# Changes to a Nanobody Facing the Bacterial RNase P Protein

The target was the protein component of ribonuclease P from an alphaproteobacterium, possibly one domain of it. This small, strongly basic protein partners with the catalytic RNA that trims the 5′ ends of precursor tRNAs.

Target sequence: MIQRLKTRRQFLRVAAENRKWAAPGIVLQAAPQPSDDRTGDNGPRYGLTVSKRVGNAVTRNRARRRLRAVAEEILPTIASTEYDYVLIGRKGTPSRDFSALRKDLKTGLEKLGALRELNNDNDAPDRAH

The binder was a nanobody of 121 residues, a single antibody domain that usually makes contact through three loops, CDR1 to CDR3.

Starting nanobody: QVQLVESGGGLVQAGGSLRLSCAASGFKTRRRITHWYRQAPGKEREWVAAILQRDGYTHYADSVKGRFTISRDNAKNTVYLQMNSLKPEDTAVYYCNVLEFKSRYLGDEYWGQGTQVTVSS

Residues are numbered sequentially along each chain as shown, not by an antibody scheme. Both the structures and the verdicts below were computed; nobody measured binding.

The site combined helix and loop surfaces. Its helices offered charged residues, among them the target's Glu72, Glu73, Arg102, Lys106 and Glu110. Its loops offered a more greasy stretch, with Thr77, Ile78, Leu115 and Leu118, and a run of polar and acidic residues from Asn119 to Asp123.

In the starting model, the nanobody's CDR1 placed Arg30 against the target's Asp123 and Ile33 against Thr77 and Ile78. CDR2 brought Leu52, Arg54, Tyr57 and His59 to the loops. CDR3 laid Leu99, Phe101 and Leu106 over the greasy stretch, while Glu109 paired with the target's Lys106. Framework residues Tyr37 and Trp47 met the target's Glu73. Each round below changed the running best and was compared with it.

## Round 1: R30N

Changing CDR1 Arg30 to Asn left computed binding about level, and the starting design remained the running best. Arg30 had made a salt bridge with the target's Asp123 and also touched Asp126. The shorter, neutral Asn30 held no lasting contact. The lost charge pairing apparently contributed little to the prediction, perhaps because it was replaceable or exposed to water.

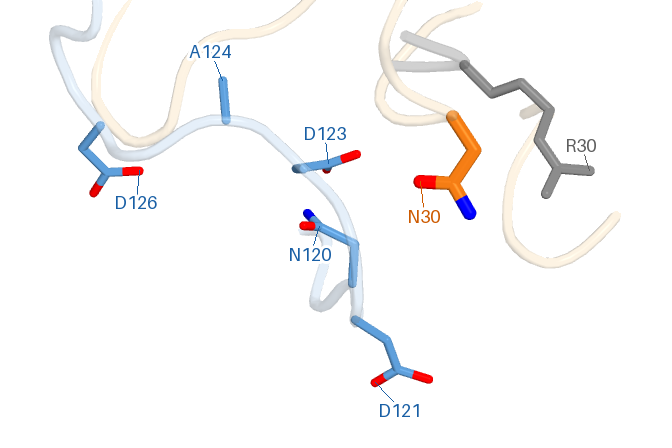
Close-up of R30N, with the old side chain in gray, the new one in orange and the target's Asn120, Asp121, Asp123, Ala124 and Asp126 in blue. Here and below, any dashes link polar atoms that lie close in one sampled model; the description keeps to bonds found in a majority of the models.

## Round 2: L52E

With Glu in place of CDR2 Leu52, the design was predicted to bind far worse, so the change was dropped. Leu52 had rested against the target's Thr77 and Arg116. The model gave no trustworthy placement for Glu52, so its contacts cannot be described. A likely reason is that a charged side chain is a poor substitute for a greasy one here, even with an arginine nearby.

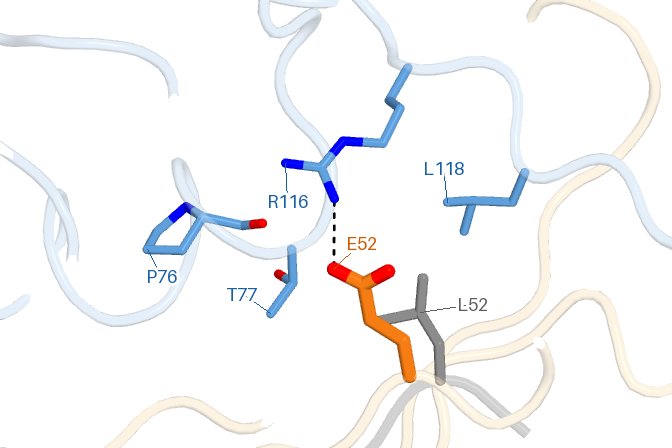
Close-up of L52E, with the target's Pro76, Thr77, Arg116 and Leu118.

## Round 3: T29R and R54Y

This round paired T29R in CDR1 with R54Y in CDR2, and the pair came out behind in the prediction. The running best did not change. Thr29 had only grazed the target's Asp126, whereas Arg54 had lain against Leu118 and Asp121. Neither new side chain was placed reliably. Tyr54 lacks the positive charge that Arg54 held near an aspartate, which may have mattered, but the two changes were not separated.

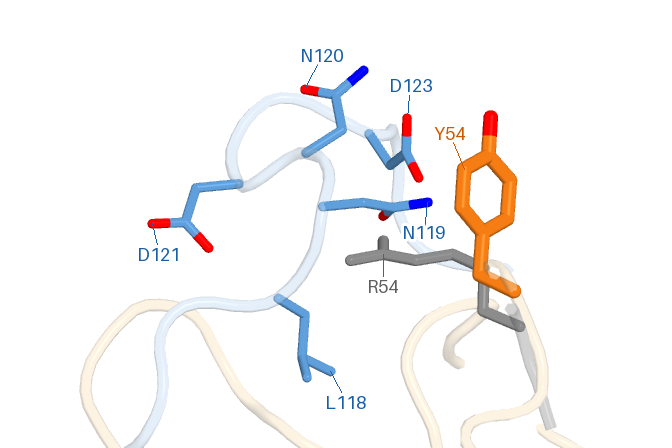
Close-up of R54Y, with the target's Leu118, Asn119, Asn120, Asp121 and Asp123.

## Round 4: R31I and Y105R

Here R31I in CDR1 was combined with Y105R in CDR3. The modelled interaction got stronger, and both changes were carried forward. Ile31 settled against the target's Leu118, which Arg31 had only brushed; greasy against greasy is a plausible gain. Tyr105 had leaned on the target's Glu110, while Arg105 made only slight contact with Glu110 and Leu115. Elsewhere, the binder's Tyr57 gained a hydrogen bond to the backbone of the target's Met1, and Tyr37 lost its contact with Arg102. The credit cannot be divided between the two changes.

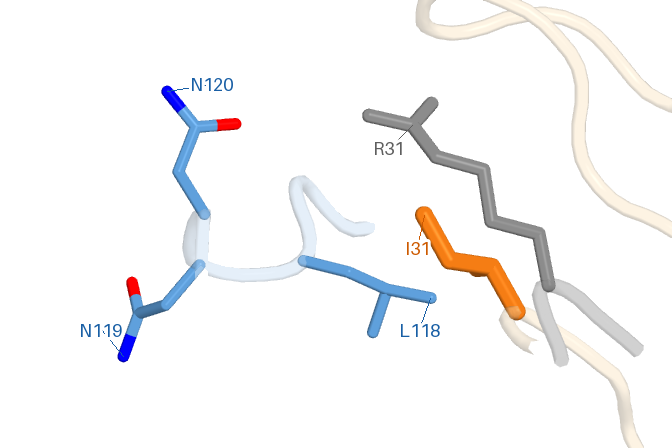
Close-up of R31I, with the target's Leu118, Asn119 and Asn120.

## Round 5: H59L

Replacing CDR2 His59 with Leu was predicted to impair binding, and His59 stayed. The histidine side chain had hydrogen-bonded to the backbone of the target's Glu72 while touching Pro76. Leu59 kept Pro76 and added Thr77, but a leucine side chain cannot form hydrogen bonds. That loss probably outweighed the extra greasy contact, along with small gains by the binder's Tyr37 and Leu106.

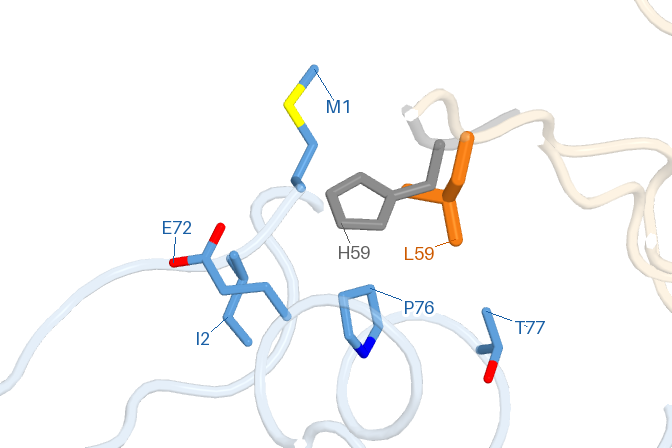
Close-up of H59L, with the target's Met1, Ile2, Glu72, Pro76 and Thr77.

## Round 6: L106H

Putting His at CDR3 position 106 sent computed binding down sharply, and the change was rejected. Leu106 had nestled against the target's Lys106 and Leu115. His106 could not be placed with confidence, so its own contacts remain unknown. Histidine is more polar than leucine, which probably suits it less to a spot beside Leu115.

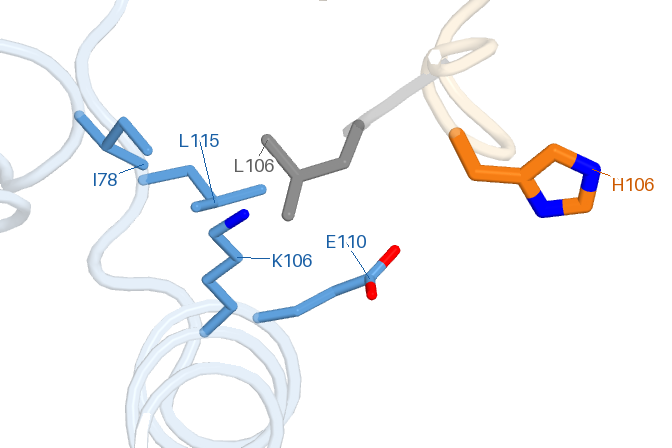
Close-up of L106H, with the variant laid onto the earlier design's pose and the target's Ile78, Lys106, Glu110 and Leu115.

## Round 7: L52Y

Tyr at CDR2 position 52 came out behind in the prediction, leaving Leu52 in the running best. Leu52 now touched the target's Thr77 and Leu118. Tyr52 kept Thr77, reached Arg116 and added hydrogen bonds to Arg116 and to the backbone of Thr77, but it gave up Leu118. More hydrogen bonds did not mean a better prediction; the larger, more polar side chain may simply have fitted this greasy contact less well.

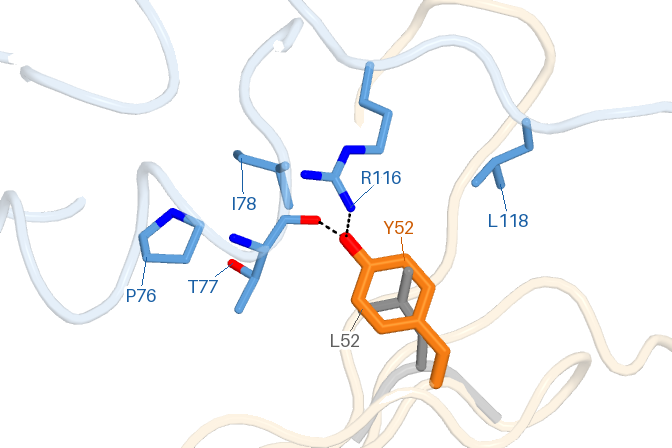
Close-up of L52Y, with the target's Pro76, Thr77, Ile78, Arg116 and Leu118.

## Round 8: L52I

Ile at the same position was predicted to bind better, and L52I joined the running best. Ile52 touched the same two target residues as Leu52, Thr77 and Leu118. The binder's Tyr57 even lost its hydrogen bond to the backbone of the target's Met1. The contact list therefore does not explain the gain, though a compact, greasy side chain clearly remained acceptable here.

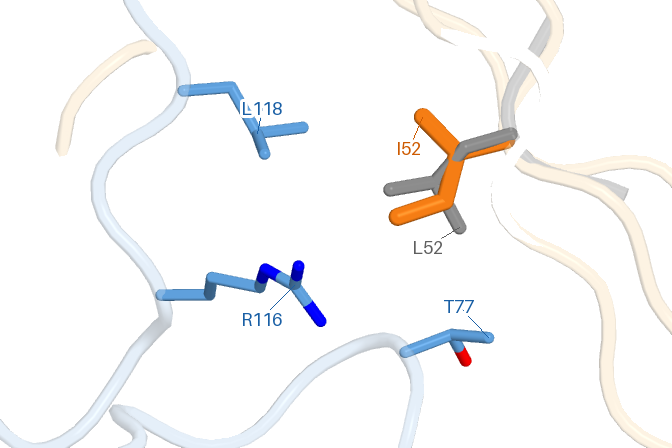
Close-up of L52I, with the target's Thr77, Arg116 and Leu118.

## Round 9: Y57S, L99I and L106H

Three changes arrived together: Y57S in CDR2, and L99I and L106H in CDR3. Computed binding fell a long way, and none was kept. Before the changes, Tyr57 had covered the target's Thr77, Leu99 had met Ile78, and Leu106 had touched Lys106 and Leu115 while its backbone hydrogen-bonded to Glu110. None of the replacements had a dependable placement. L106H had already done great harm alone, so it probably contributed, but the shares of the other two stayed open.

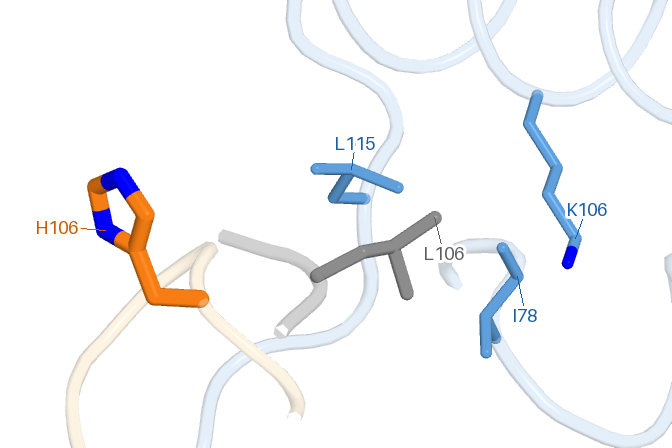
Close-up of L106H, with the target's Ile78, Lys106 and Leu115.

## Round 10: R30N

R30N was tried again, now on the improved design, and this time it came out ahead in the prediction and was carried forward. In this background Arg30 no longer had a lasting contact to lose, and Asn30 made none either. Elsewhere, the backbone of the binder's Arg45 gained a hydrogen bond to the target's Arg102. Tyr37 lost its hydrogen bond to that same arginine, and Phe101 let go of Leu115 and Arg116. These mixed shifts do not explain the improvement.

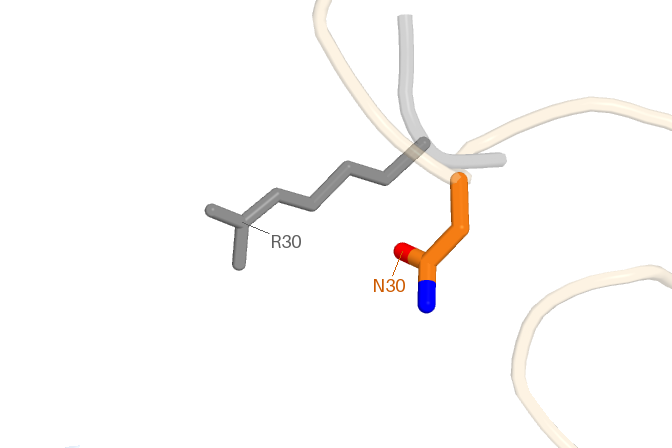
Close-up of R30N, where no target residue is close enough to be drawn.

## Round 11: Y57I

With Ile replacing CDR2 Tyr57, the modelled interaction got weaker, so Tyr57 remained. The tyrosine had lain against the target's Thr77; Ile57 held on to nothing. The neighboring His59 moved onto Thr77 but lost its hydrogen bond to the backbone of Glu72. The smaller side chain, without an aromatic ring, probably could not cover the same surface.

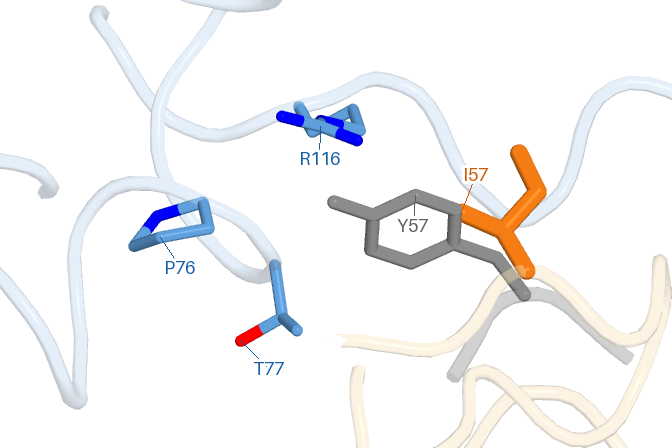
Close-up of Y57I, with the target's Pro76, Thr77 and Arg116.

## Round 12: I33F

Phe at CDR1 position 33 was predicted to bind much worse, and Ile33 was retained. Ile33 had touched the target's Thr77 and Leu118, but Phe33 kept only Thr77, and the whole modelled placement shifted. The binder's Ile52 lost Leu118, Tyr37 and Arg45 lost Arg102, and Arg54 came near the like-charged Arg116. New contacts from Tyr57 to Met1 and from Phe101 to Arg116 did not compensate. The bulkier ring was probably too large for this spot.

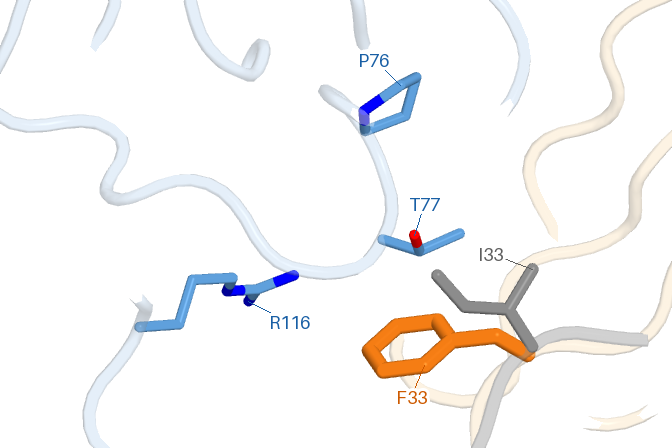
Close-up of I33F, with the old binder laid onto the new pose and the target's Pro76, Thr77 and Arg116.

## Round 13: I52M, R54S and F101L

This set joined I52M and R54S in CDR2 with F101L in CDR3. It came out far behind in the prediction, and all three were discarded. Met52 kept the target's Thr77 but lost Arg116 and Leu118. Arg54 had grazed Leu118, Asn119 and Asn120, whereas Ser54 reached nothing lastingly. Leu101 preserved Phe101's contacts with Ile78 and Leu118, while the binder's Leu99 lost Ile78. Shorter reach at position 54 and weaker cover at 52 may both have hurt, but the round cannot rank them.

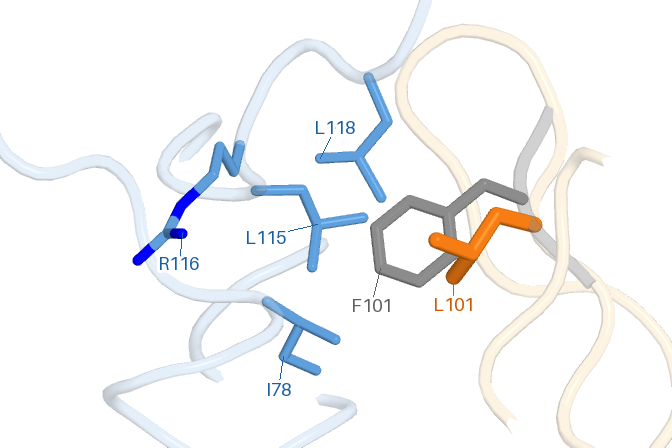
Close-up of F101L, with the target's Ile78, Leu115, Arg116 and Leu118.

## Round 14: I31R, F101I and S103N

I31R restored the original CDR1 arginine, accompanied by F101I and S103N in CDR3. Together they were predicted to improve binding, and all three entered the running best. Arg31 kept Ile31's contact with the target's Leu118 and added a side-chain hydrogen bond to that residue's backbone. Ile101 retained Ile78 but not Leu118. Ser103 had merely skimmed Asn119, and Asn103 made no lasting contact. The binder's Leu106 also gained contact with Glu110. The added hydrogen bond is a reasonable partial explanation, but no single change can claim the gain.

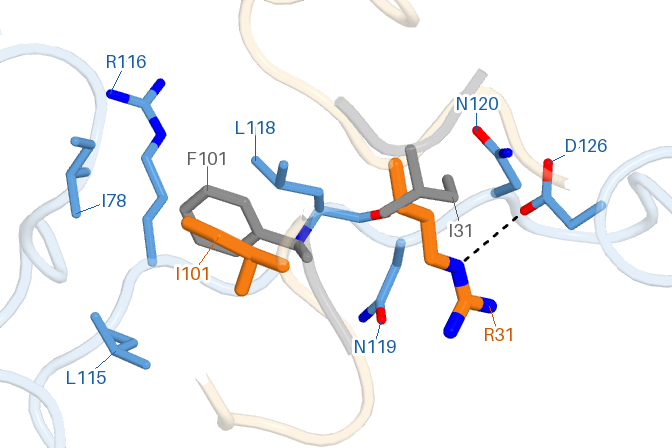
Close-up of I31R and F101I, with the target's Ile78, Leu115, Arg116, Leu118, Asn119, Asn120 and Asp126.

## Round 15: L99I

Ile in place of CDR3 Leu99 made almost no difference to computed binding, and the running best kept Leu99. The leucine had touched the target's Ile78 and Lys106; Ile99 kept only Lys106. Two greasy side chains of similar size seem nearly interchangeable here.

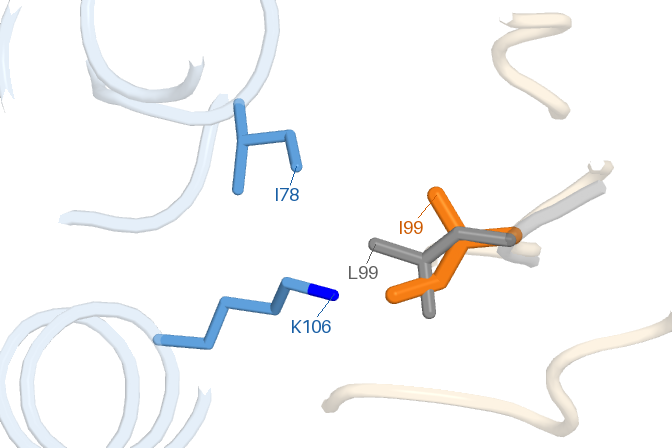
Close-up of L99I, with the target's Ile78 and Lys106.

## Round 16: H59R

Arg at CDR2 position 59 was predicted to impair binding severely, and His59 stayed. Arg59 still touched the target's Pro76, but the hydrogen bond to the backbone of Glu72 was gone. A new contact between the binder's Arg104 and the target's Glu117 did not make up for it. Arginine can form hydrogen bonds, so its greater length probably suited this position poorly.

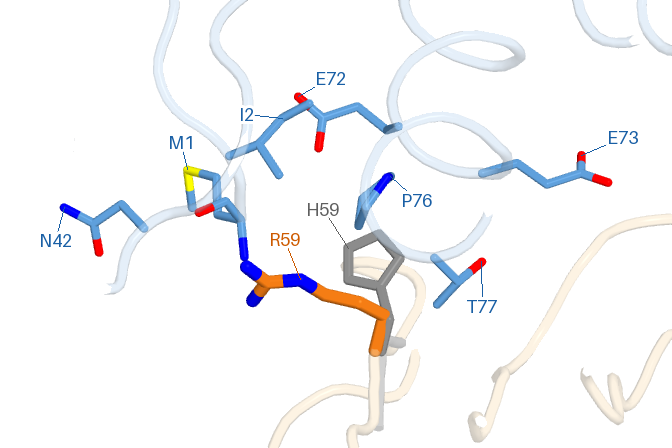
Close-up of H59R, with the target's Met1, Ile2, Asn42, Glu72, Glu73, Pro76 and Thr77.

## The Overall Best

The design left by round 14 was the overall best, predicted with confidence to bind far better than the start. It differed by R30N, L52I, F101I, S103N and Y105R; position 31 was Arg again.

Final nanobody: QVQLVESGGGLVQAGGSLRLSCAASGFKTNRRITHWYRQAPGKEREWVAAIIQRDGYTHYADSVKGRFTISRDNAKNTVYLQMNSLKPEDTAVYYCNVLEIKNRRLGDEYWGQGTQVTVSS

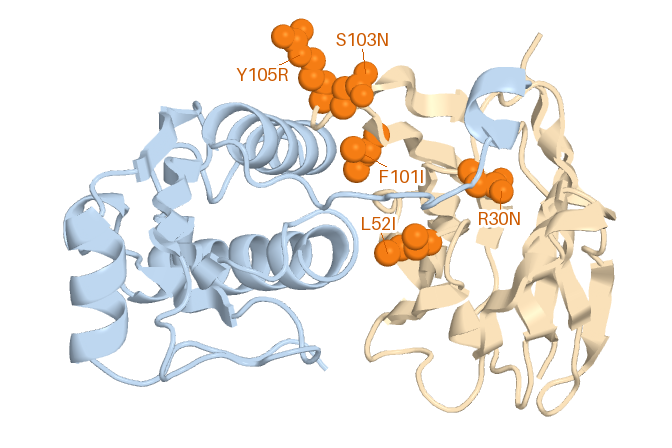
The whole final complex, with the target in pale blue, the binder in pale orange and the side chains that differ from the start as orange spheres.

## What This Target Wants from a Binder

The predictions favored a greasy core facing the target's Thr77, Ile78, Leu115 and Leu118. Binder position 33 favored Ile over the bulkier Phe. Position 52 favored Ile, then Leu; Tyr and Glu did worse, and Met failed only as part of a group. Position 106 favored Leu, with His a poor replacement. Position 99 accepted Leu or Ile about equally.

Around that core, the predictions favored particular side chains. Tyr57 covered Thr77 better than Ile did. His59 combined contact with Pro76 and a hydrogen bond to the backbone of Glu72, which neither Leu nor Arg reproduced. Keeping Arg54 looked sensible, though its replacements were tested only alongside other changes.

Some positions were more forgiving. Arg30 could become Asn without a predicted loss, despite its initial salt bridge. Both Ile and Arg at position 31 appeared in improved designs, each with companion changes, so neither has a clear claim. The same doubt covers Ile101, Asn103 and Arg105.

The predictions therefore advise against placing charge or extra bulk in the greasy core, and against trading His59's hydrogen bond for more greasy contact. They also caution against judging a change by its number of contacts: Tyr52 gained hydrogen bonds and did worse, while Asn30 touched nothing and did better on the improved design.